Student: The target is the protein component of bacterial ribonuclease P: MLPFKNRLTRKKDHEQVQKLGNFVSLDNIAIKFMPNDLRDVRVGIVVGLKYSKKAVERNLVKRMIREIVQAELKNMEKGVDIVIMARKREEEKTRNINFKKNIQEALTRGQLLIKTKEKI

The starting nanobody, numbered sequentially, is: QVQLQESGGGLVQAGGSLRLSCATSTHIRSFFYMAWFRQAPGKEREFVAVLKMMGSRTDYANSVKNRFTISRDNAKNTVYLQMNSLKPEDTAVYYCAASQNLRSNVENLDSWNWGQGTQVTVSS

Computed backbone of the complex, before any changes:
């Protein structure tokens, strides 16, 4: 469950990211992202009819993505609005296997993960 | 593809003020950085001010701190440089620059988009 301060909830903010954001696409995940004026990251998650016509399946994927994003929140760059979109692959057998890895790689390609100093 | 157009340069007496503008062809909120640089004759282009769009943070060269202010107007797709208490050593061509790359920095200029520049001359 994402904290409220980390949710991209306003329709206008969502539309701005979709229109103006930088784009990264990787397998079953696409992201768009742009700077915001806040000291936090805000995340929107989209799983649409193009992914699945079955609401149960869309809700399951949305929950999986939400959990993955929540685990990454501390490591994400602040001051960015992000929209994460699930995309259907051609091959059904790979549908759910790599959401975590693909989201992590897409965030890395977008340079959206903080490079922390090692303390060891 | 990204076009930057500076305006507002000119001749001004020492101690005076001037406001530079930089209009962009792309929506200003698509940039991660917008900055001003300047170049005096025979010298290297030097950093003046930067607006870091993530968190709306600003930074300035030591030589202009407390005299210059970088700002923006999103509705007008414009960034500004307000220059107060001008000195003859501020005489230079001032360039607007912008980057859509999250990891850009003011020390590596190769990937930045640049305007044509506007002349500022400060007489004593």
């Amino acid at each position: 469950m994402l904290p409220f301060k980390n949710r991209l909830t306003r329709k206008k903010d969502h539309e701005q990211v979709q229109k103006l954001g930088n784009f990264v696409s990787l397998d079953n995940i696409a992201i768009k992202f742009m700077p915001n004026d806040l000291r936090d990251v805000r995340v929107g998650i989209v799983v649409g009819l193009k992914y699945s016509k079955k609401a149960v399946e869309r809700n399951l994927v949305k929950r999986m993505i939400r959990e993955i994003v929540q685990a990454e929140l501390k490591n994400m760059e602040k001051g960015v609005d992000i929209v994460i979109m699930a995309r259907k692959r051609e091959e059904e057998k790979t549908r759910n296997i790599n959401f975590k890895k693909n989201i992590q790689e897409a965030l890395t390609r977008g340079q959206l993960l903080i490079k922390t100093k090692e303390k060891i | 593809q990204v076009q930057l157009q500076e305006s507002g340069g000119g001749l001004v007496q020492a101690g005076g003020s001037l406001r530079l503008s930089c209009a962009t062809s792309t929506h200003i909120r698509s940039f991660f950085y917008m900055a001003w640089f300047r170049q005096a004759p025979g010298k290297e282009r030097e950093f003046v001010a930067v607006l870091k769009m993530m968190g709306s943070r600003t930074d300035y060269a030591n030589s202009v701190k407390n005299r210059f202010t970088i700002s923006r107007d999103n509705a007008k797709n414009t960034v500004y440089l307000q220059m107060n208490s001008l000195k003859p050593e501020d005489t230079a061509v001032y360039y607007c620059a912008a980057s859509q790359n999250l990891r850009s920095n003011v020390e590596n200029l190769d990937s930045w988009n640049w305007g044509q520049g506007t002349q500022v001359t400060v007489s004593s």

Tutor: Every structure and outcome here is a computed prediction, not a measurement.

Student: Is changing the binder's arginine 29 to lysine, glycine 55 to histidine and leucine 102 to arginine harmful or helpful?

Tutor: Very harmful, as predicted. Originally, Arg29 packs against target Met34, Gly55 hydrogen-bonds backbone to backbone with target Asn36, and Leu102 rests on target Gln111. The mutant has no reliable pose, so the cause is unclear.

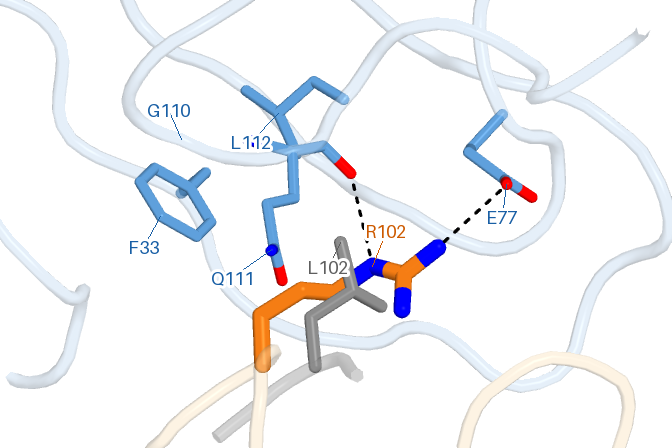
Leucine 102 to arginine near target Glu77 and Gln111, with the old side chain gray, the new orange and the target blue. Throughout, dashed lines are the polar contacts of just the one model drawn; the text counts only contacts that most of the models share.

Student: With glycine 55 to arginine and leucine 102 to isoleucine, does it bind less or more avidly?

Tutor: More avidly, in the model. Arg55 in CDR2 keeps the backbone bond and adds packing on target Leu38 and Arg39, despite the like charge. Ile102 in CDR3 covers target Glu77 as well as Gln111, and Arg29 gains a hydrogen bond to target Gln16. The extra contact plausibly helps, and this becomes the parent sequence.

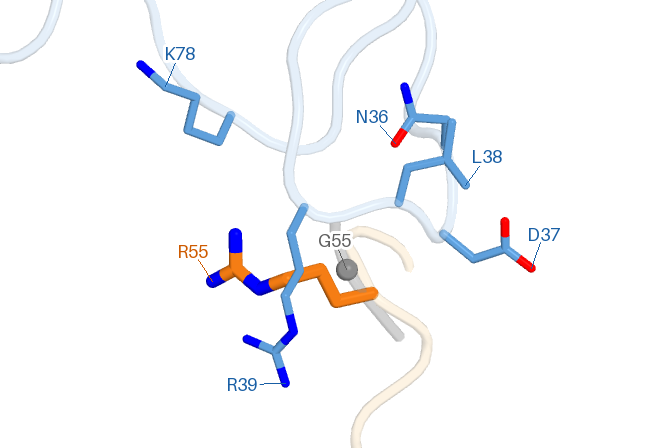
Glycine 55 to arginine beside target Asn36, Leu38 and Arg39.

Student: How would you classify arginine 29 to serine, methionine 54 to glycine and asparagine 105 to serine?

Tutor: Predicted affinity-reducing. Short Ser29 loses the bond to target Gln16, and Gly54 gives up packing on target Pro35 and Gly79. New bonds to target Asn22 apparently cannot compensate. Position 105 makes no lasting contact either way.

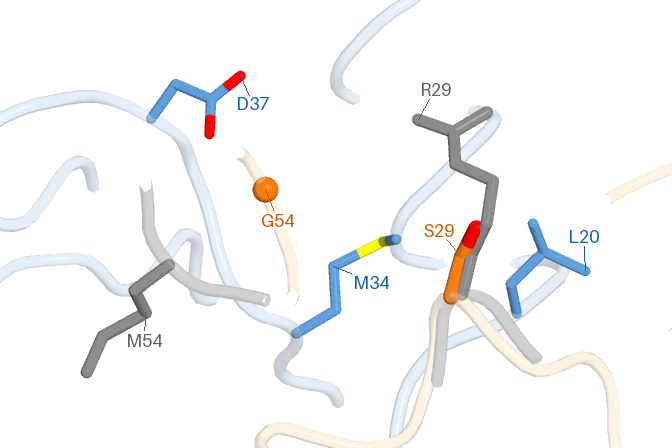
Methionine 54 to glycine and arginine 29 to serine near target Leu20, Met34 and Asp37, with the old binder overlaid on the new pose.

Student: Would phenylalanine 31 to arginine, glutamine 100 to leucine and asparagine 101 to glycine be a step backward?

Tutor: Yes, predicted binding worsens. Arg31 gains a hydrogen bond to target Asn22, but positions 100 and 101 lose theirs to target Asn22 and Gln111. Arg103's salt bridge with target Glu77 also goes.

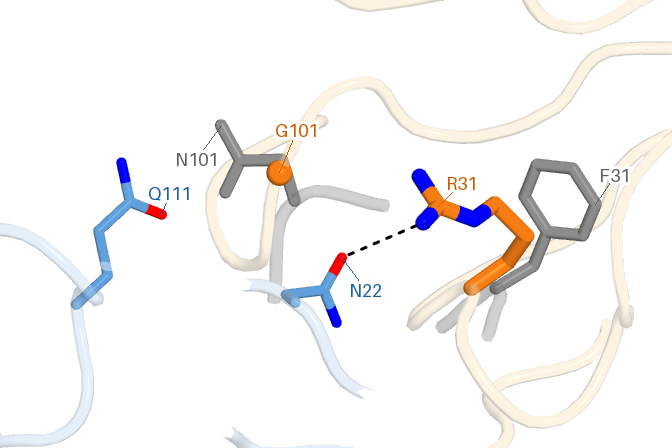
Phenylalanine 31 to arginine and asparagine 101 to glycine near target Asn22 and Gln111.

Student: Is it neutral to change arginine 29 to tyrosine, phenylalanine 32 to glutamine, methionine 53 to leucine and arginine 103 to lysine?

Tutor: No, it is predicted to be very detrimental, with no dependable pose. Phe32 normally lies across target Phe33, Met34 and Pro35. Polar glutamine may suit that greasy patch poorly, though any of these replacements could contribute.

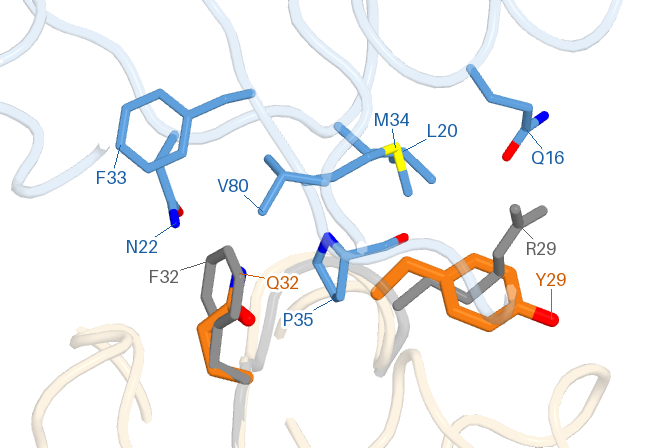
Arginine 29 to tyrosine and phenylalanine 32 to glutamine, overlaid on the earlier pose near target Gln16, Phe33, Met34 and Pro35.

Student: Do methionine 54 to phenylalanine, arginine 55 to aspartate and glutamine 100 to arginine harm or help?

Tutor: They do great harm in the prediction. The parent sequence uses these positions to contact target Pro35, Asn36 and Asn22, but the mutant's pose is too uncertain to show what fails.

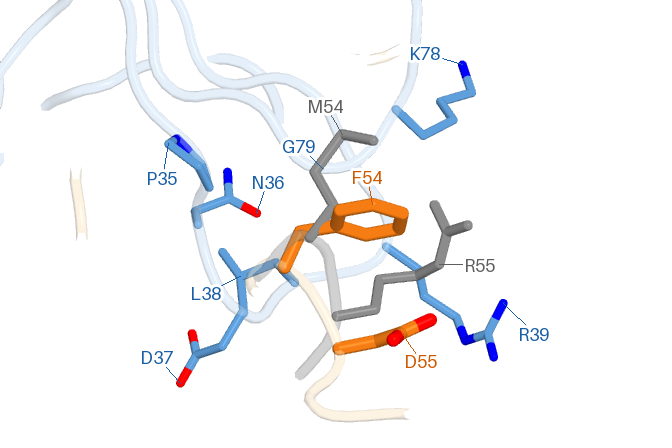
Methionine 54 to phenylalanine and arginine 55 to aspartate near target Pro35, Asp37 and Arg39.

Student: Is binding less or more avid with arginine 29 to leucine and methionine 53 to isoleucine?

Tutor: Far less avid, by prediction. Leu29 reaches target Leu20 but cannot hydrogen-bond to target Gln16. Branched Ile53 loses the hold that flexible methionine has on target Pro35.

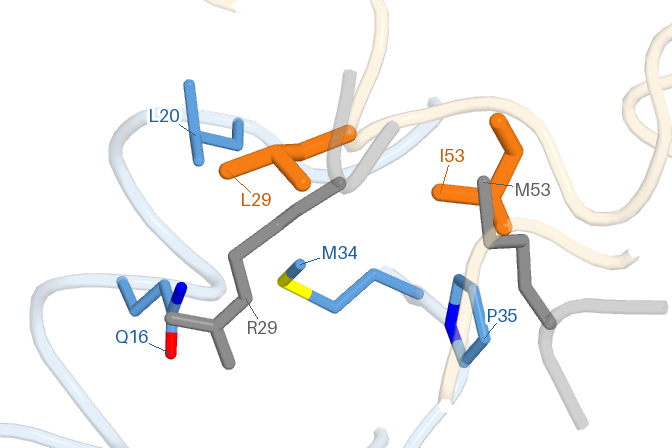
Arginine 29 to leucine and methionine 53 to isoleucine near target Gln16, Leu20 and Pro35.

Student: Classify histidine 27 to tyrosine, arginine 55 to aspartate and glutamine 100 to asparagine.

Tutor: Strongly affinity-reducing, as modelled. Tyr27 still rests on target Leu20, but shorter Asp55 and Asn100 lose their bonds to target Asn36 and Asn22. Aspartate only grazes target Arg39, so reach may matter more here than opposite charge.

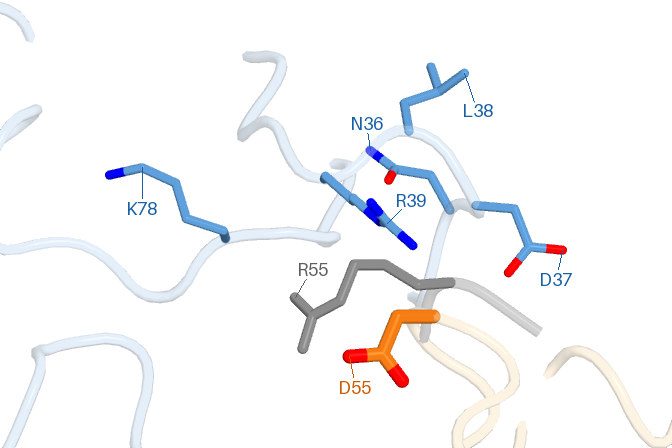
Arginine 55 to aspartate beside target Asn36, Asp37 and Arg39.

Student: Are serine 56 to arginine, isoleucine 102 to aspartate and arginine 103 to lysine a step backward?

Tutor: Yes, a large predicted one, without a credible pose. Aspartate would put a negative charge where Ile102 meets target Glu77, so repulsion is one possible cause.

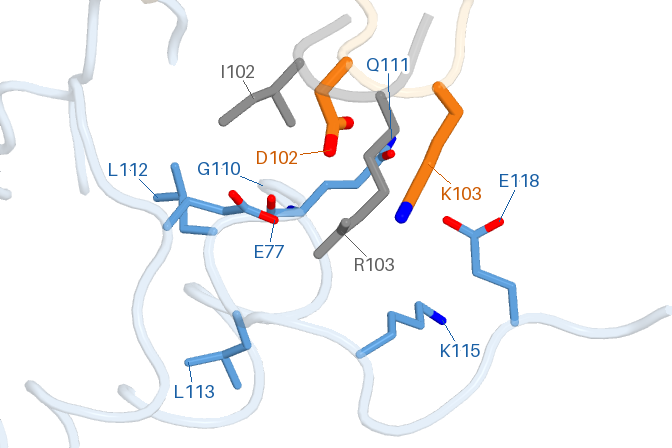
Isoleucine 102 to aspartate and arginine 103 to lysine, overlaid on the earlier pose near target Glu77, Gln111 and Leu113.

Student: Is the combination of methionine 34 to leucine, methionine 54 to glycine, arginine 103 to lysine and aspartate 110 to glycine neutral?

Tutor: No, it is predicted to be beneficial, and becomes the parent sequence. Lys103 trades the salt bridge with target Glu77 for packing and keeps the bond to target Leu113's backbone. Gly54 only brushes the target, binder positions 34 and 110 have no steady contact, and Ser30 gains a backbone bond to target Asn22. The contacts don't clearly explain the gain. Gly54 and Lys103 both appear in earlier losing mutants, so accompanying replacements matter.

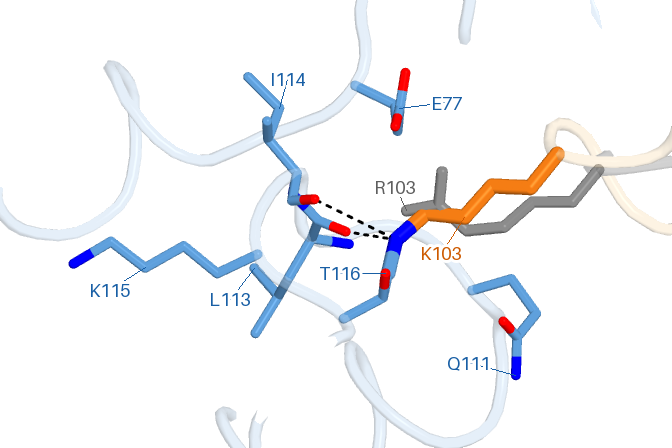
Arginine 103 to lysine beside target Glu77, Gln111 and Leu113.

Student: Are lysine 52 to arginine, glutamine 100 to serine and serine 104 to alanine harmful or helpful?

Tutor: Helpful, the model says, and this is now the parent sequence. Little Ser100 still hydrogen-bonds to target Asn22, while Ser30 gains a bond to target Leu20's backbone, perhaps seating CDR1 better. Arg52 merely skims target Lys78, and Ala104 makes no steady contact.

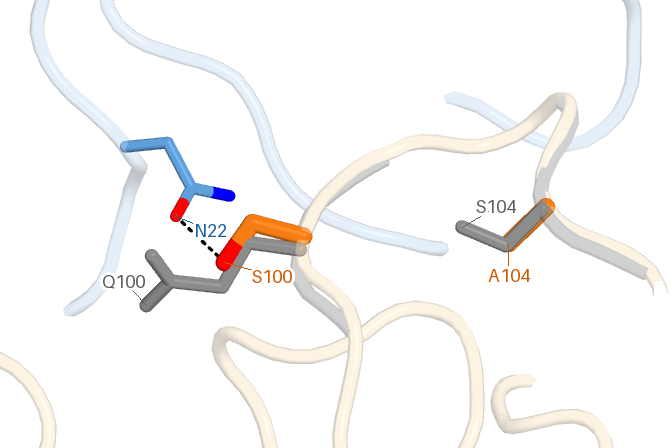
Glutamine 100 to serine and serine 104 to alanine, with target Asn22.

Student: Do arginine 29 to proline and glycine 54 to valine make binding less or more avid?

Tutor: Much less avid, as computed. Val54 finds target Gly79, but Pro29 keeps only target Leu20, losing Gln16 and Met34. Ser30's bond to target Leu20 disappears too, perhaps because proline constrains the loop.

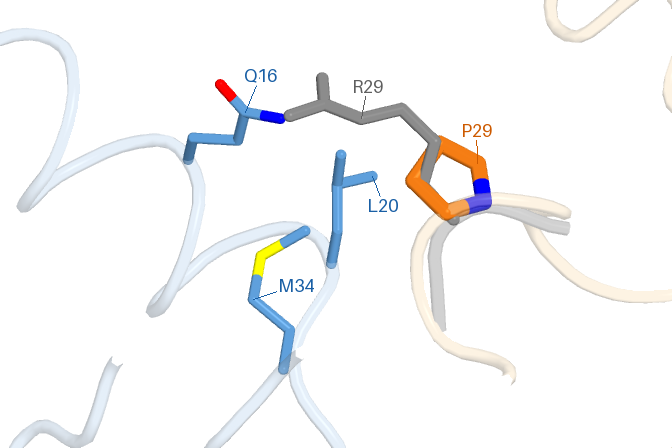
Arginine 29 to proline near target Gln16, Leu20 and Met34.

Student: How do arginine 29 to serine and lysine 103 to arginine classify?

Tutor: As sharply affinity-reducing in the prediction. Ser29 again falls short of target Gln16. Arg103 keeps the bond to target Leu113, but leaves target Glu77 and approaches the positive target Lys115. Either replacement could be responsible.

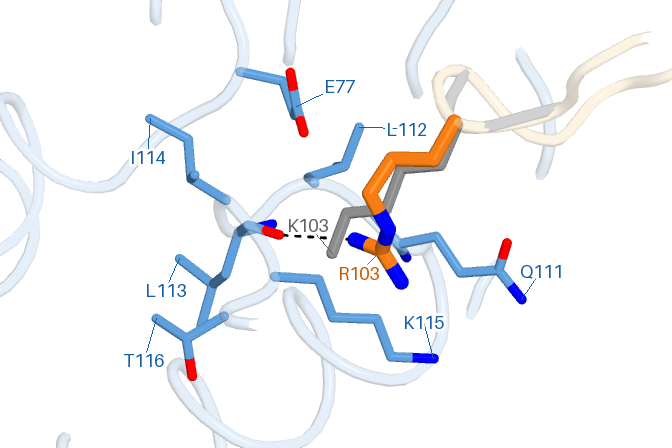
Lysine 103 to arginine among target Glu77, Leu113 and Lys115.

Student: Would serine 30 to arginine, phenylalanine 31 to proline, glycine 54 to tryptophan and lysine 103 to glutamine set the binder back?

Tutor: Yes, predicted binding worsens greatly. Trp54 and Gln103 hydrogen-bond to target Asp37 and Glu77, but the binder shifts. CDR1 lets go of target Gln16 and Leu20, and position 103 loses target Leu113, which probably outweighs those gains.

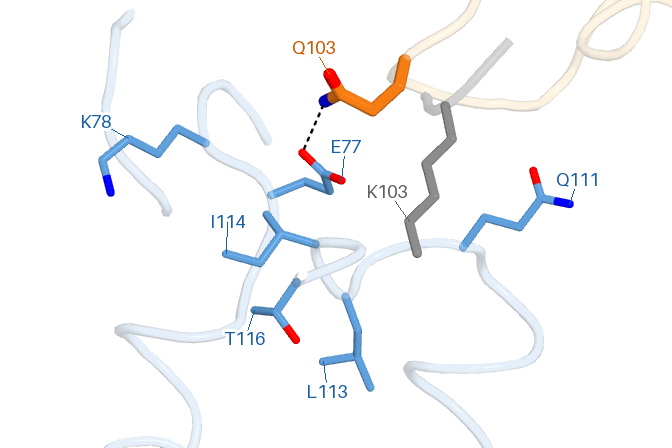
Lysine 103 to glutamine near target Glu77, Gln111 and Leu113.

Student: Are phenylalanine 32 to tryptophan and arginine 55 to leucine neutral?

Tutor: No, highly detrimental in the model. Trp32 keeps the hydrophobic patch and bonds to target Asn22, while Leu55 leaves target Asp37 and Arg39 for Lys78. The pose moves, and His27, Arg29 and Ser30 all lose target Leu20. Either the larger ring or the missing arginine might drive that.

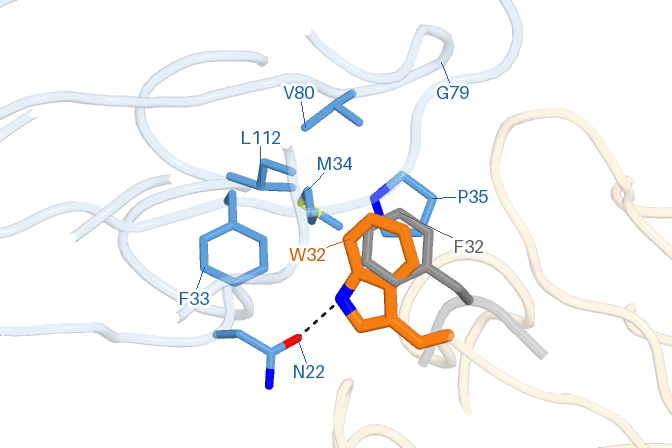
Phenylalanine 32 to tryptophan beside target Asn22, Phe33, Met34 and Pro35.

Student: Do serine 30 to phenylalanine and asparagine 101 to histidine harm or help?

Tutor: They are predicted to harm it badly. Phe30 packs on target Leu20 but forfeits serine's bonds to target Leu20 and Asn22, and His101 loses target Gln111. The shifted pose forms new salt bridges, apparently too little compensation.

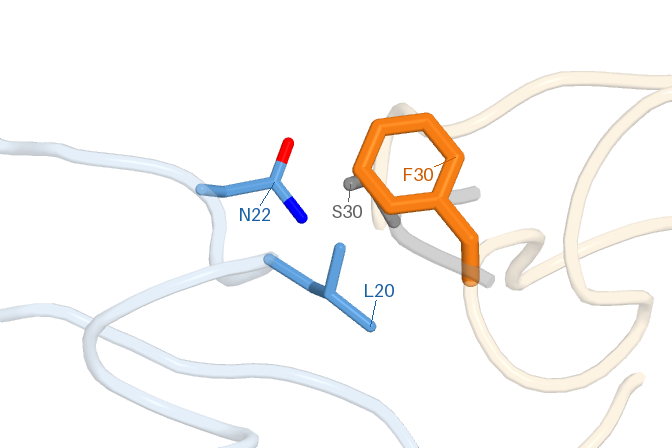
Serine 30 to phenylalanine beside target Leu20 and Asn22.

Student: Which design comes out best?

Tutor: The mutant that introduces Arg52, Ser100 and Ala104, retaining Leu34, Gly54, Arg55, Ile102, Lys103 and Gly110. It has a confidently modelled interface and is predicted to bind far better than the start: QVQLQESGGGLVQAGGSLRLSCATSTHIRSFFYLAWFRQAPGKEREFVAVLRMGRSRTDYANSVKNRFTISRDNAKNTVYLQMNSLKPEDTAVYYCAASSNIKANVENLGSWNWGQGTQVTVSS

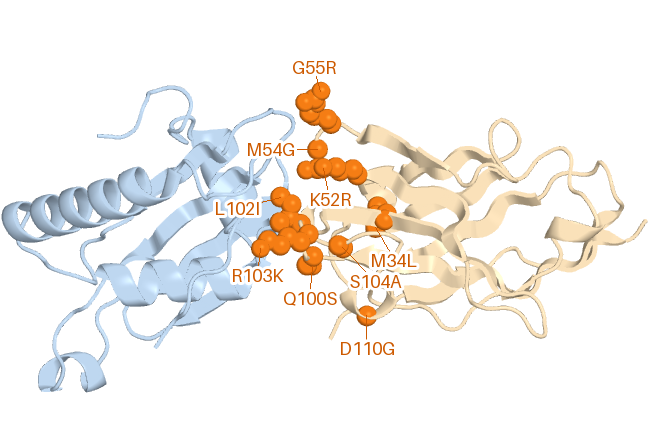
The final complex, with the target pale blue, the binder pale orange and side chains that differ from the start as orange spheres.

Student: What does this target want from a binder?

Tutor: The predictions favor Phe32 and Met53 on the target's hydrophobic patch around Pro35, and His27 on target Leu20. They favor long, hydrogen-bonding Arg29 reaching target Gln16, and small polar Ser30 and Ser100 at target Asn22. Long Arg55 lies along target Asp37 and Arg39. Asn101, nonpolar Ile102 and positive Lys103 together hold target Glu77, Gln111 and the Leu113 backbone.

They disfavor replacing Arg29, acids at binder positions 55 or 102, bulk at 30, and new contacts gained by pulling CDR1 off target Leu20. Since every mutant combines replacements, each preference remains an inference.